Reading the interface of a minibinder for 2-iminobutanoate/2-iminopropanoate deaminase

The starting design is a helical minibinder of 63 residues that sits mainly against loops of its target, 2-iminobutanoate/2-iminopropanoate deaminase from Pseudomonadota. All structures here are modeled, so every effect on binding is a prediction rather than a measurement.

Target: MKNDVRLVDSHTHDRPFSHASIVGPWIFTKGTAGYNPETGQFPLYIRDQTSQCMKNLANILKECDATFADVVKVNVYLVNVDDYDAVNEVYLKAMNGHKPARCCVGVAALPSKNENMKIEMIAYKKELA

Starting binder: MPAALLDQLRRNLRERLAEGFRPPDPQSFYADAVARFSPEDQRLVAELDNRELVAVVDEVWRQ

Co-folded model of the target and the binder:
């Protein structure tokens, strides 16, 4: 078996994971939260956290030469399931009409203080298919 | 200590409205009020539960 896993952005010091793993045409993003790297904090409101989360995901996909249009599976994790509609509103706008298969679940907690939602994505790079 | 920070946040929010500040959304309203804290108190506020902070901002936002 050949080892052809490529790890994207290994420059996040002190973190035990990369932004994404790439195997052939398949891209697997890390679990991505709404952390704002410019402020060092999570936005206070869930819509603002979701907006930041989608921006962070777009940047990770860009590092993989991909966009949201290449996404085939999404997993959404919410600390409070009552945030579902607010998260969906922001998510749908960012996805710009692309509706890949998705799972959304409530979880007991996420690792960081005030981290209220997290998303991971699987993408398939069109030009390789 | 958390109650004192929340009280100060409430006062900052109200003072800014009285000064004529009209933020476009609650997130920027909060950010403006927090910027008036010392750097140390800004760090302490960031460690508070967002639900408690939201409750204070929403209280003043609705007036």
């Amino acid at each position: 078996m050949k080892n052809d896993v490529r790890l994207v952005d290994s420059h996040t010091h002190d973190r035990p994971f990369s932004h994404a793993s790439i195997v052939g045409p398949w891209i697997f993003t890390k679990g991505t939260a709404g952390y704002n790297p410019e402020t060092g904090q999570f936005p206070l409101y869930i819509r603002d956290q979701t907006s930041q989360c989608m921006k962070n995901l777009a940047n990770i996909l860009k590092e993989c030469d991909a966009t949201f249009a290449d996404v085939v599976k999404v997993n959404v994790y919410l600390v409070n399931v009552d945030d579902y509609d607010a998260v969906n509103e922001v998510y749908l706008k960012a996805m710009n009409g692309h509706k890949p298969a998705r799972c959304c679940v409530g979880v007991a907690a996420l690792p960081s203080k005030n981290e209220n939602m997290k998303i991971e994505m699987i993408a398939y790079k069109k030009e390789l298919a | 200590m958390p109650a004192a920070l929340l009280d100060q946040l409430r006062r900052n929010l109200r003072e800014r409205l009285a000064e004529g500040f009209r933020p476009p959304d609650p997130q920027s309203f909060y950010a403006d009020a927090v910027a008036r804290f010392s750097p140390e108190d800004q760090r302490l506020v960031a460690e508070l539960d967002n639900r408690e902070l939201v409750a204070v901002v929403d209280e003043v936002w609705r007036q």

The binder's second and fourth helices gather around target L44 and Y45. Binder Y30, N50, L53 and V54 cover the leucine, while P26, V54, V57 and D58 meet the tyrosine, D58 with a hydrogen bond. Binder Q27 hydrogen bonds to the backbone of both target residues. Elsewhere, A46 rests on target Q41, and L48 and N50 hydrogen bond to target N114. From here on, target residues are marked as such, and the rest belong to the binder.

The first variant, N50Y, leaves predicted binding about the same. The asparagine's contacts with target L44 and N114 give way to tyrosine hydrogen bonds with target N80 and D83 and contact with target N116. E47 also reaches target K113, while A46 leaves target Q41. The exchange seems roughly even, and the starting design remains the running best.

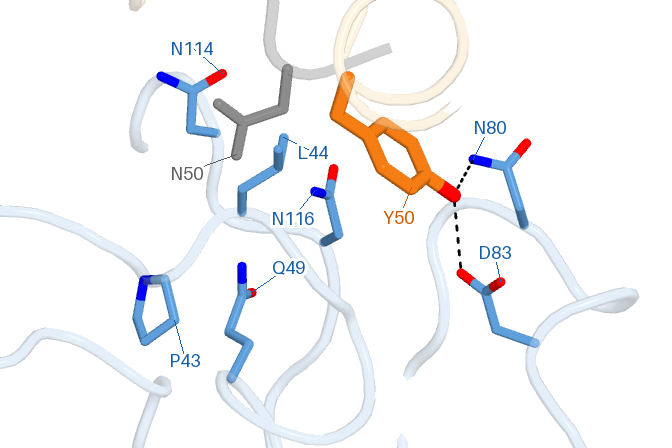
N50Y near target L44, N80, D83 and N114, with the old side chain gray, the new one orange and target residues blue. Only one of the repeated predictions is pictured each time, with dashes for its possible hydrogen bonds; the description keeps to bonds found in a majority of the models.

D49S gives a predicted loss. This loop aspartate only grazes target K113 and N114, yet with serine the binder cannot be placed reliably. Its direct contacts are too slight to explain the result.

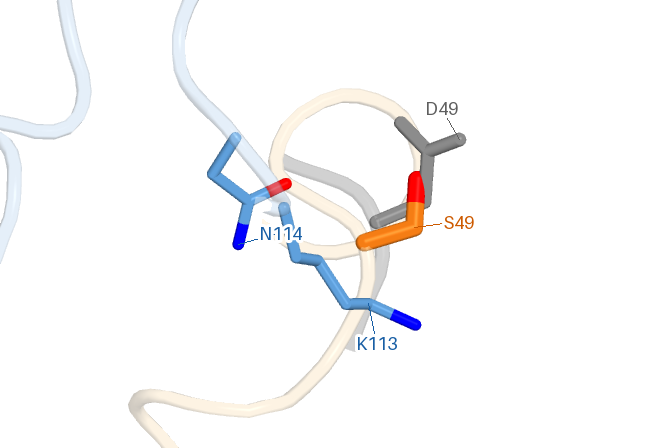
D49S beside target K113 and N114.

For Y30D/L48M, the predicted effect is strongly negative, and no dependable binding arrangement emerges. Y30D replaces a ring lying on target L44 with a short, charged group, a plausible liability beside leucine. L48 bonds to target N114 through its backbone, which methionine could also do, but the two effects cannot be separated.

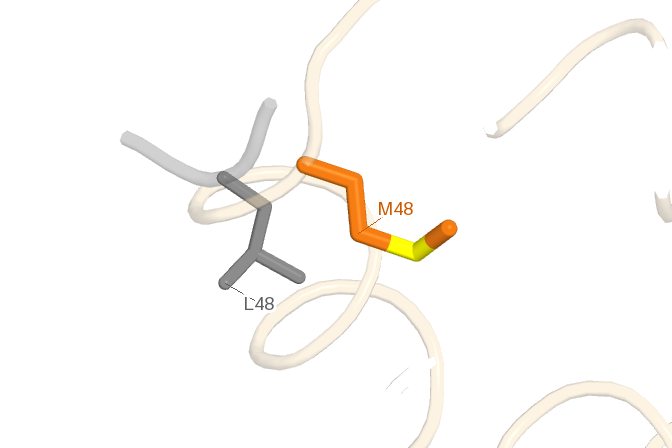
L48M, with no target residue close enough to be drawn.

Y30W/N50H/D58L brings a large predicted loss and leaves the binder's position uncertain. It enlarges the ring against target L44, replaces the amide at target N114 and removes the carboxylate that bonds to target Y45. Leucine cannot supply that bond, though any of the three substitutions could be responsible.

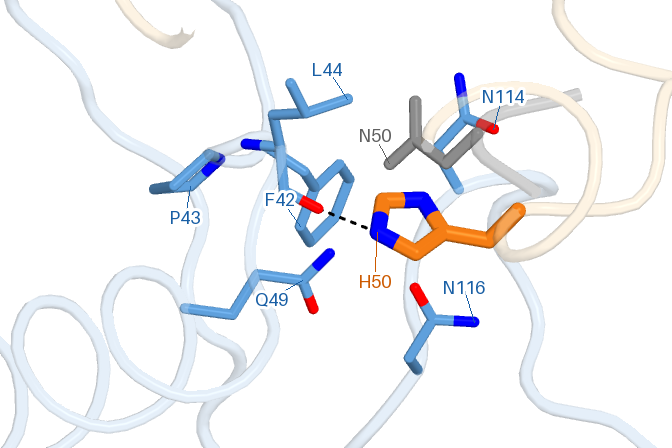
N50H among target P43, L44, N114 and N116.

With P26S/D49Y/L53V, there is a large predicted loss. P26 and L53 normally provide nonpolar surface for target Y45 and L44, respectively, and serine and valine would offer less, while tyrosine adds bulk to the loop. Poorer coverage is only a guess, since the modeled complex is unreliable.

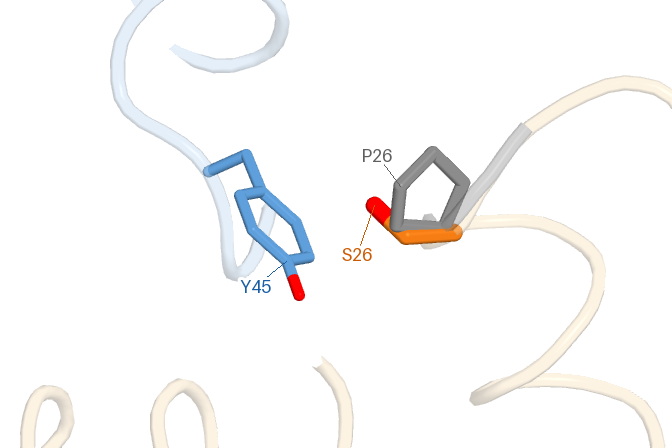
P26S by target Y45, with the variant laid onto the earlier design's pose.

The predicted effect of Q27V/D49L/N50Y is strongly negative, with no clear docking position. Valine cannot reproduce the glutamine side chain's hydrogen bonds to the backbone of target L44 and Y45. Since N50Y alone is roughly neutral, suspicion falls on the other two substitutions or on the combination.

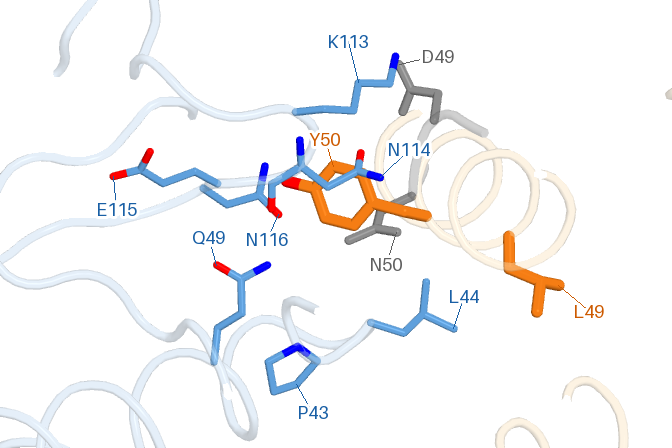
N50Y and D49L near target L44, K113 and N114, overlaid on the earlier design's pose.

V54I produces a large predicted gain. Isoleucine touches target L44 and Y45 just as valine does, and its extra carbon probably fills that hydrophobic space better. The neighbors adjust too: Y30 now lies against target Q41 and hydrogen bonds to it, and Q27 shifts its packing from target L44 to target Y45. This variant becomes the running best, so I54 is carried forward.

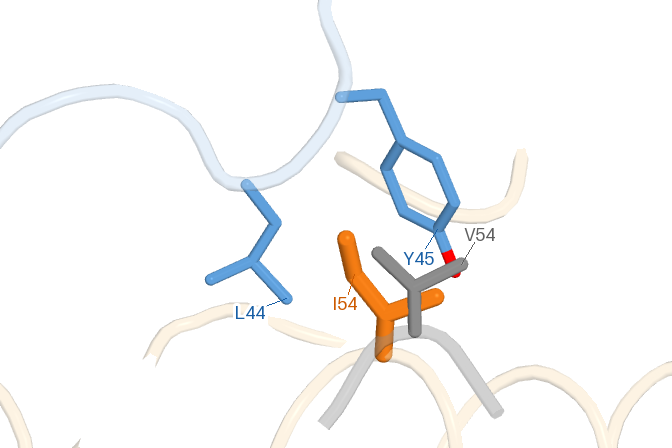
V54I against target L44 and Y45.

Adding D49Q results in a large predicted loss. Both side chains merely brush target K113 and N114, but Y30 loses target Q41, and N50 loses a hydrogen bond that the running best makes to the backbone of target P43. Q27 and V57 gain some packing, apparently too little to compensate. The aspartate may help set the loop's shape, or suit the positive charge of target K113.

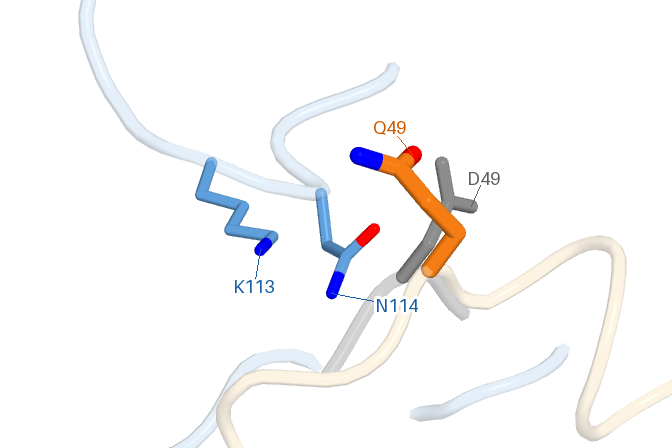
D49Q beside target K113 and N114.

Q27Y/N50V/D58Y has a strongly negative predicted effect. It replaces three hydrogen-bonding residues, which between them engage the backbone of target P43 through Y45, the target Y45 side chain and target N114. Two bulky rings and a valine probably cannot rebuild that network, although the new placement is too uncertain to inspect.

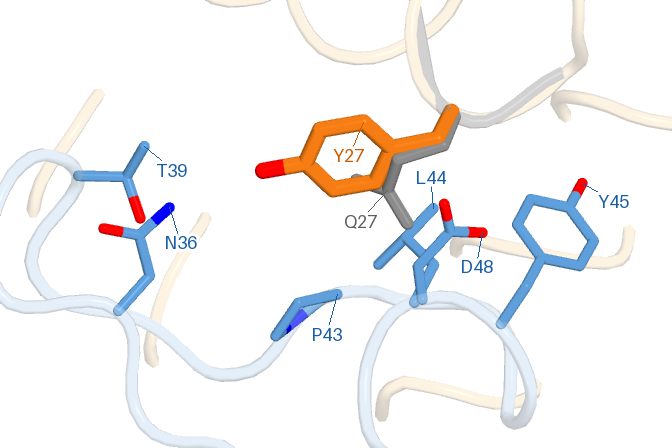
Q27Y near target P43, L44, Y45 and D48, overlaid on the earlier design's pose.

Y30F/D49S comes out as a large predicted loss. Phenylalanine still covers target L44, but it lacks the hydroxyl and loses both bonding and packing with target Q41. S49 stays peripheral, and N50 loses its bond to target P43. The missing hydroxyl is a tempting explanation, but D49S is already unfavorable alone in the starting design.

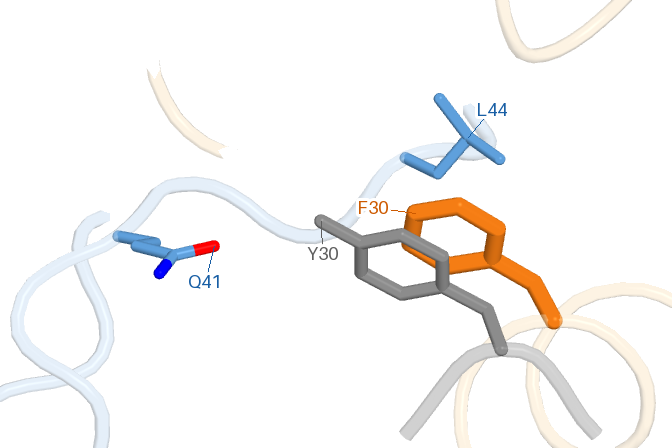
Y30F with target Q41 and L44.

For A46H/N50W/V57F, the prediction is a large loss, without a trustworthy bound structure. All three side chains grow: at position 46 against target Q41, at 50 between target L44 and N114, and at 57 on the fringe of target L44 and Y45. Crowding is plausible, as is the loss of the asparagine's bonds.

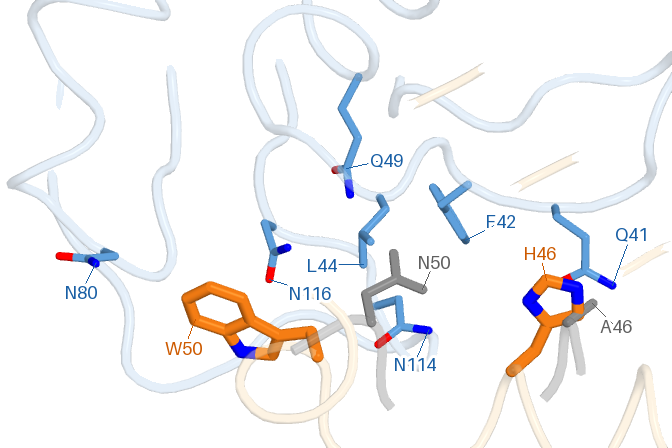
N50W and A46H near target Q41, L44, N80 and N114.

Q27W alone causes a large predicted loss, and the binder has no well-defined placement. Glutamine fits against target P43, Y45 and D48 while its amide bonds to the target backbone. A rigid indole probably matches neither that shape nor the amide's ability to both donate and accept hydrogen bonds.

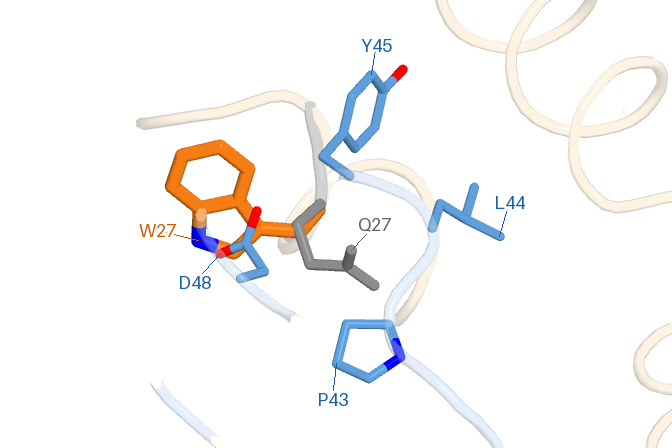
Q27W near target P43, L44, Y45 and D48, overlaid on the earlier design's pose.

With A31E/F37M/L48T, the predicted effect is positive. E31 just reaches target T39, position 37 has no consistent target contact before or after, and T48 keeps the backbone bond to target N114. Y30 loses its packing against target Q41, and E47 a backbone bond to target K113. These contacts do not explain the gain, and no single substitution can claim it. All three join I54 in the running best.

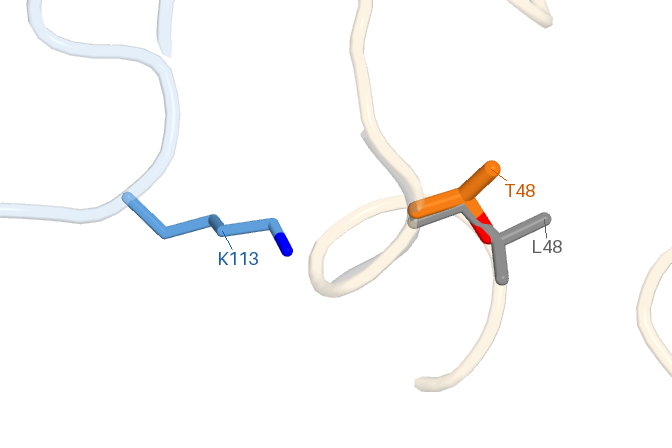
L48T beside target K113.

Q27H leads to a large predicted loss. Histidine still touches target P43 and D48, but the hydrogen bonds to the backbone of target L44 and Y45 vanish, along with N50's bond to target P43. A close approach between negatively charged D25 and target D48 also disappears. That relief seems to count for less than the lost bonds.

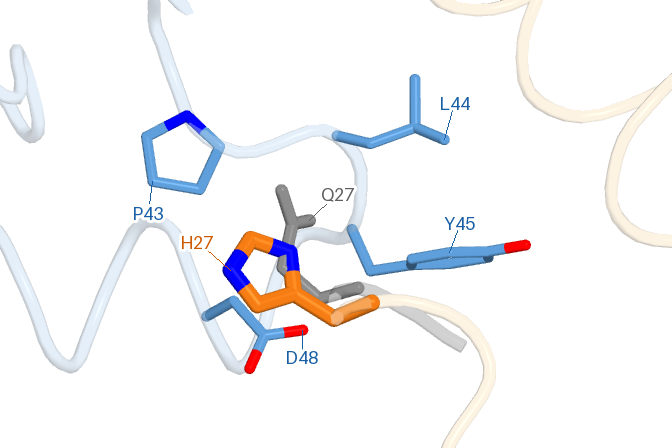
Q27H among target P43, L44, Y45 and D48.

The predicted effect of N50E is negative. Glutamate keeps the backbone bond and packing with target N114 and finds a hydrogen bond to target N116. However, it gives up contact with target L44 and the asparagine's side-chain bonds to target P43 and N114. A longer, charged residue may be a poor fit beside the leucine.

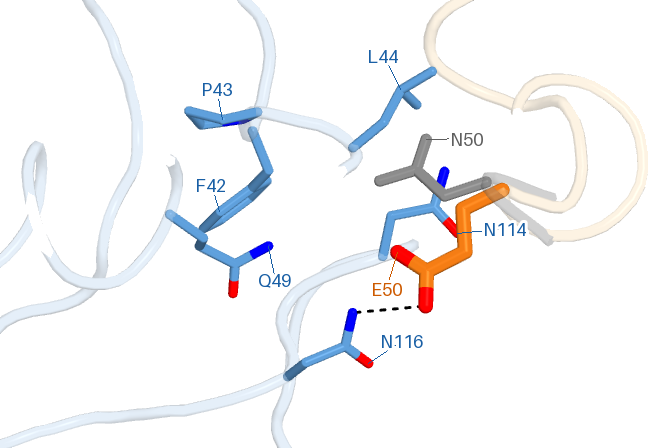
N50E near target P43, L44, N114 and N116.

N50T yields a predicted loss. Threonine preserves the packing against target L44 and N114 and the backbone bond to the latter. What goes missing is the amide's hydrogen bonding to target P43 and N114, a possible cost with no new contact to offset it.

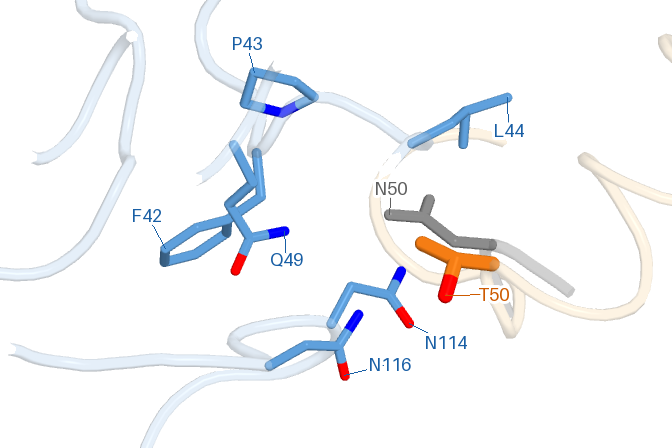
N50T near target P43, L44, N114 and N116.

V45A/N50S gives a predicted gain and becomes the running best. Position 45 only skims target Q41 in either form, and serine keeps the same contacts as threonine, so the asparagine's side-chain bonds are dispensable here. E31 now settles against target T39, and the backbone of Q42 bonds to target Q41. Smaller side chains may let the binder seat closer to that loop, but neither substitution is tested alone.

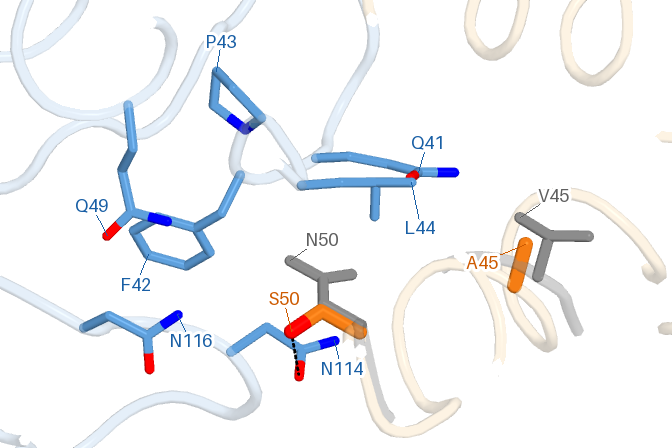
N50S and V45A with target Q41, L44 and N114.

For E31R, the predicted effect is strongly negative. Arginine makes only glancing contact with target T39, where glutamate rests against it. Y30 also loses its hydrogen bond to target Q41, and S50 its contact with target L44. The longer, oppositely charged side chain seems to disturb the seating well beyond its own position.

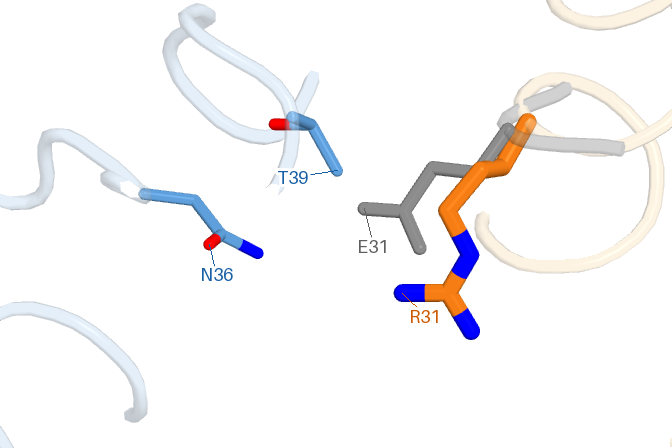
E31R beside target N36 and T39.

Q27D shows a large predicted loss. The shorter aspartate retains the bond to the backbone of target L44 but loses the one to target Y45, and it puts a negative charge near target D48. Y30's bond to target Q41 goes too, as do the contacts of E31 with target T39 and S50 with target L44. Short reach and repulsion probably both contribute.

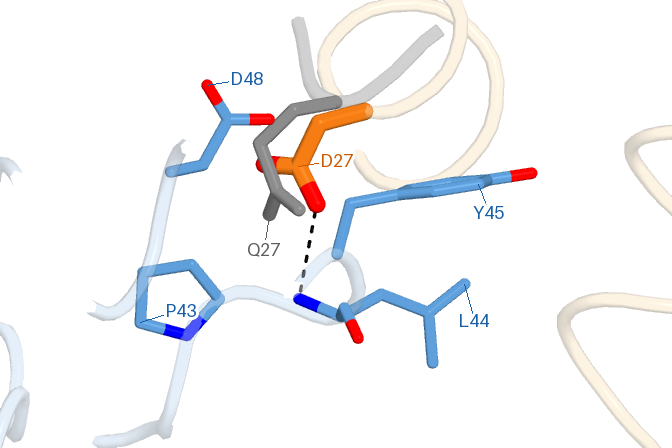
Q27D among target P43, L44, Y45 and D48.

The overall best design carries A31E/F37M/V45A/L48T/N50S/V54I. It shows a large predicted gain over the start, and its interface is modeled with confidence.

Final binder: MPAALLDQLRRNLRERLAEGFRPPDPQSFYEDAVARMSPEDQRLAAETDSRELIAVVDEVWRQ

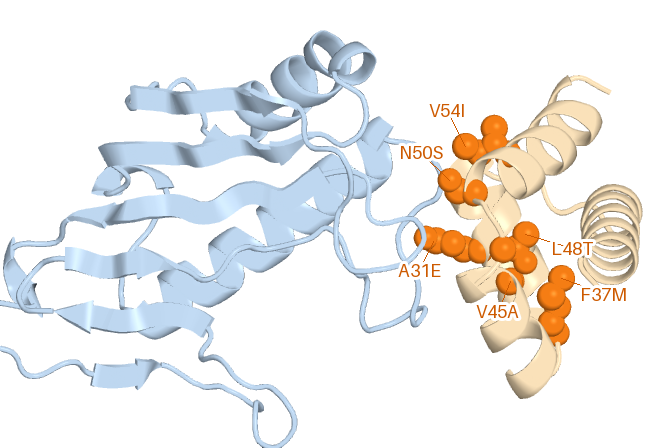
The final complex, with the target pale blue, the binder pale orange and side chains that differ from the start as orange spheres.

Against this target, the predictions favor close hydrophobic coverage of target L44 and Y45, surrounded by well-placed hydrogen bonds. P26, Y30, L53 and I54 provide the coverage, and isoleucine at 54 is the only substitution to give a predicted gain by itself. Position 27 favors glutamine, whose neutral amide reaches the backbone of both target residues. Y30 bonds to target Q41 and D58 to target Y45, so both look worth keeping, although neither is changed in isolation.

Around that center, the predictions favor glutamate over arginine at 31, next to target T39, and aspartate at 49 despite its slight contact. Positions 48 and 50 hold target N114 through their backbones, and serine at 50 does well when paired with alanine at 45. The things to avoid are rings or a negative charge at 27, glutamate or threonine as lone substitutions at 50, and several bulky additions to the interface at once.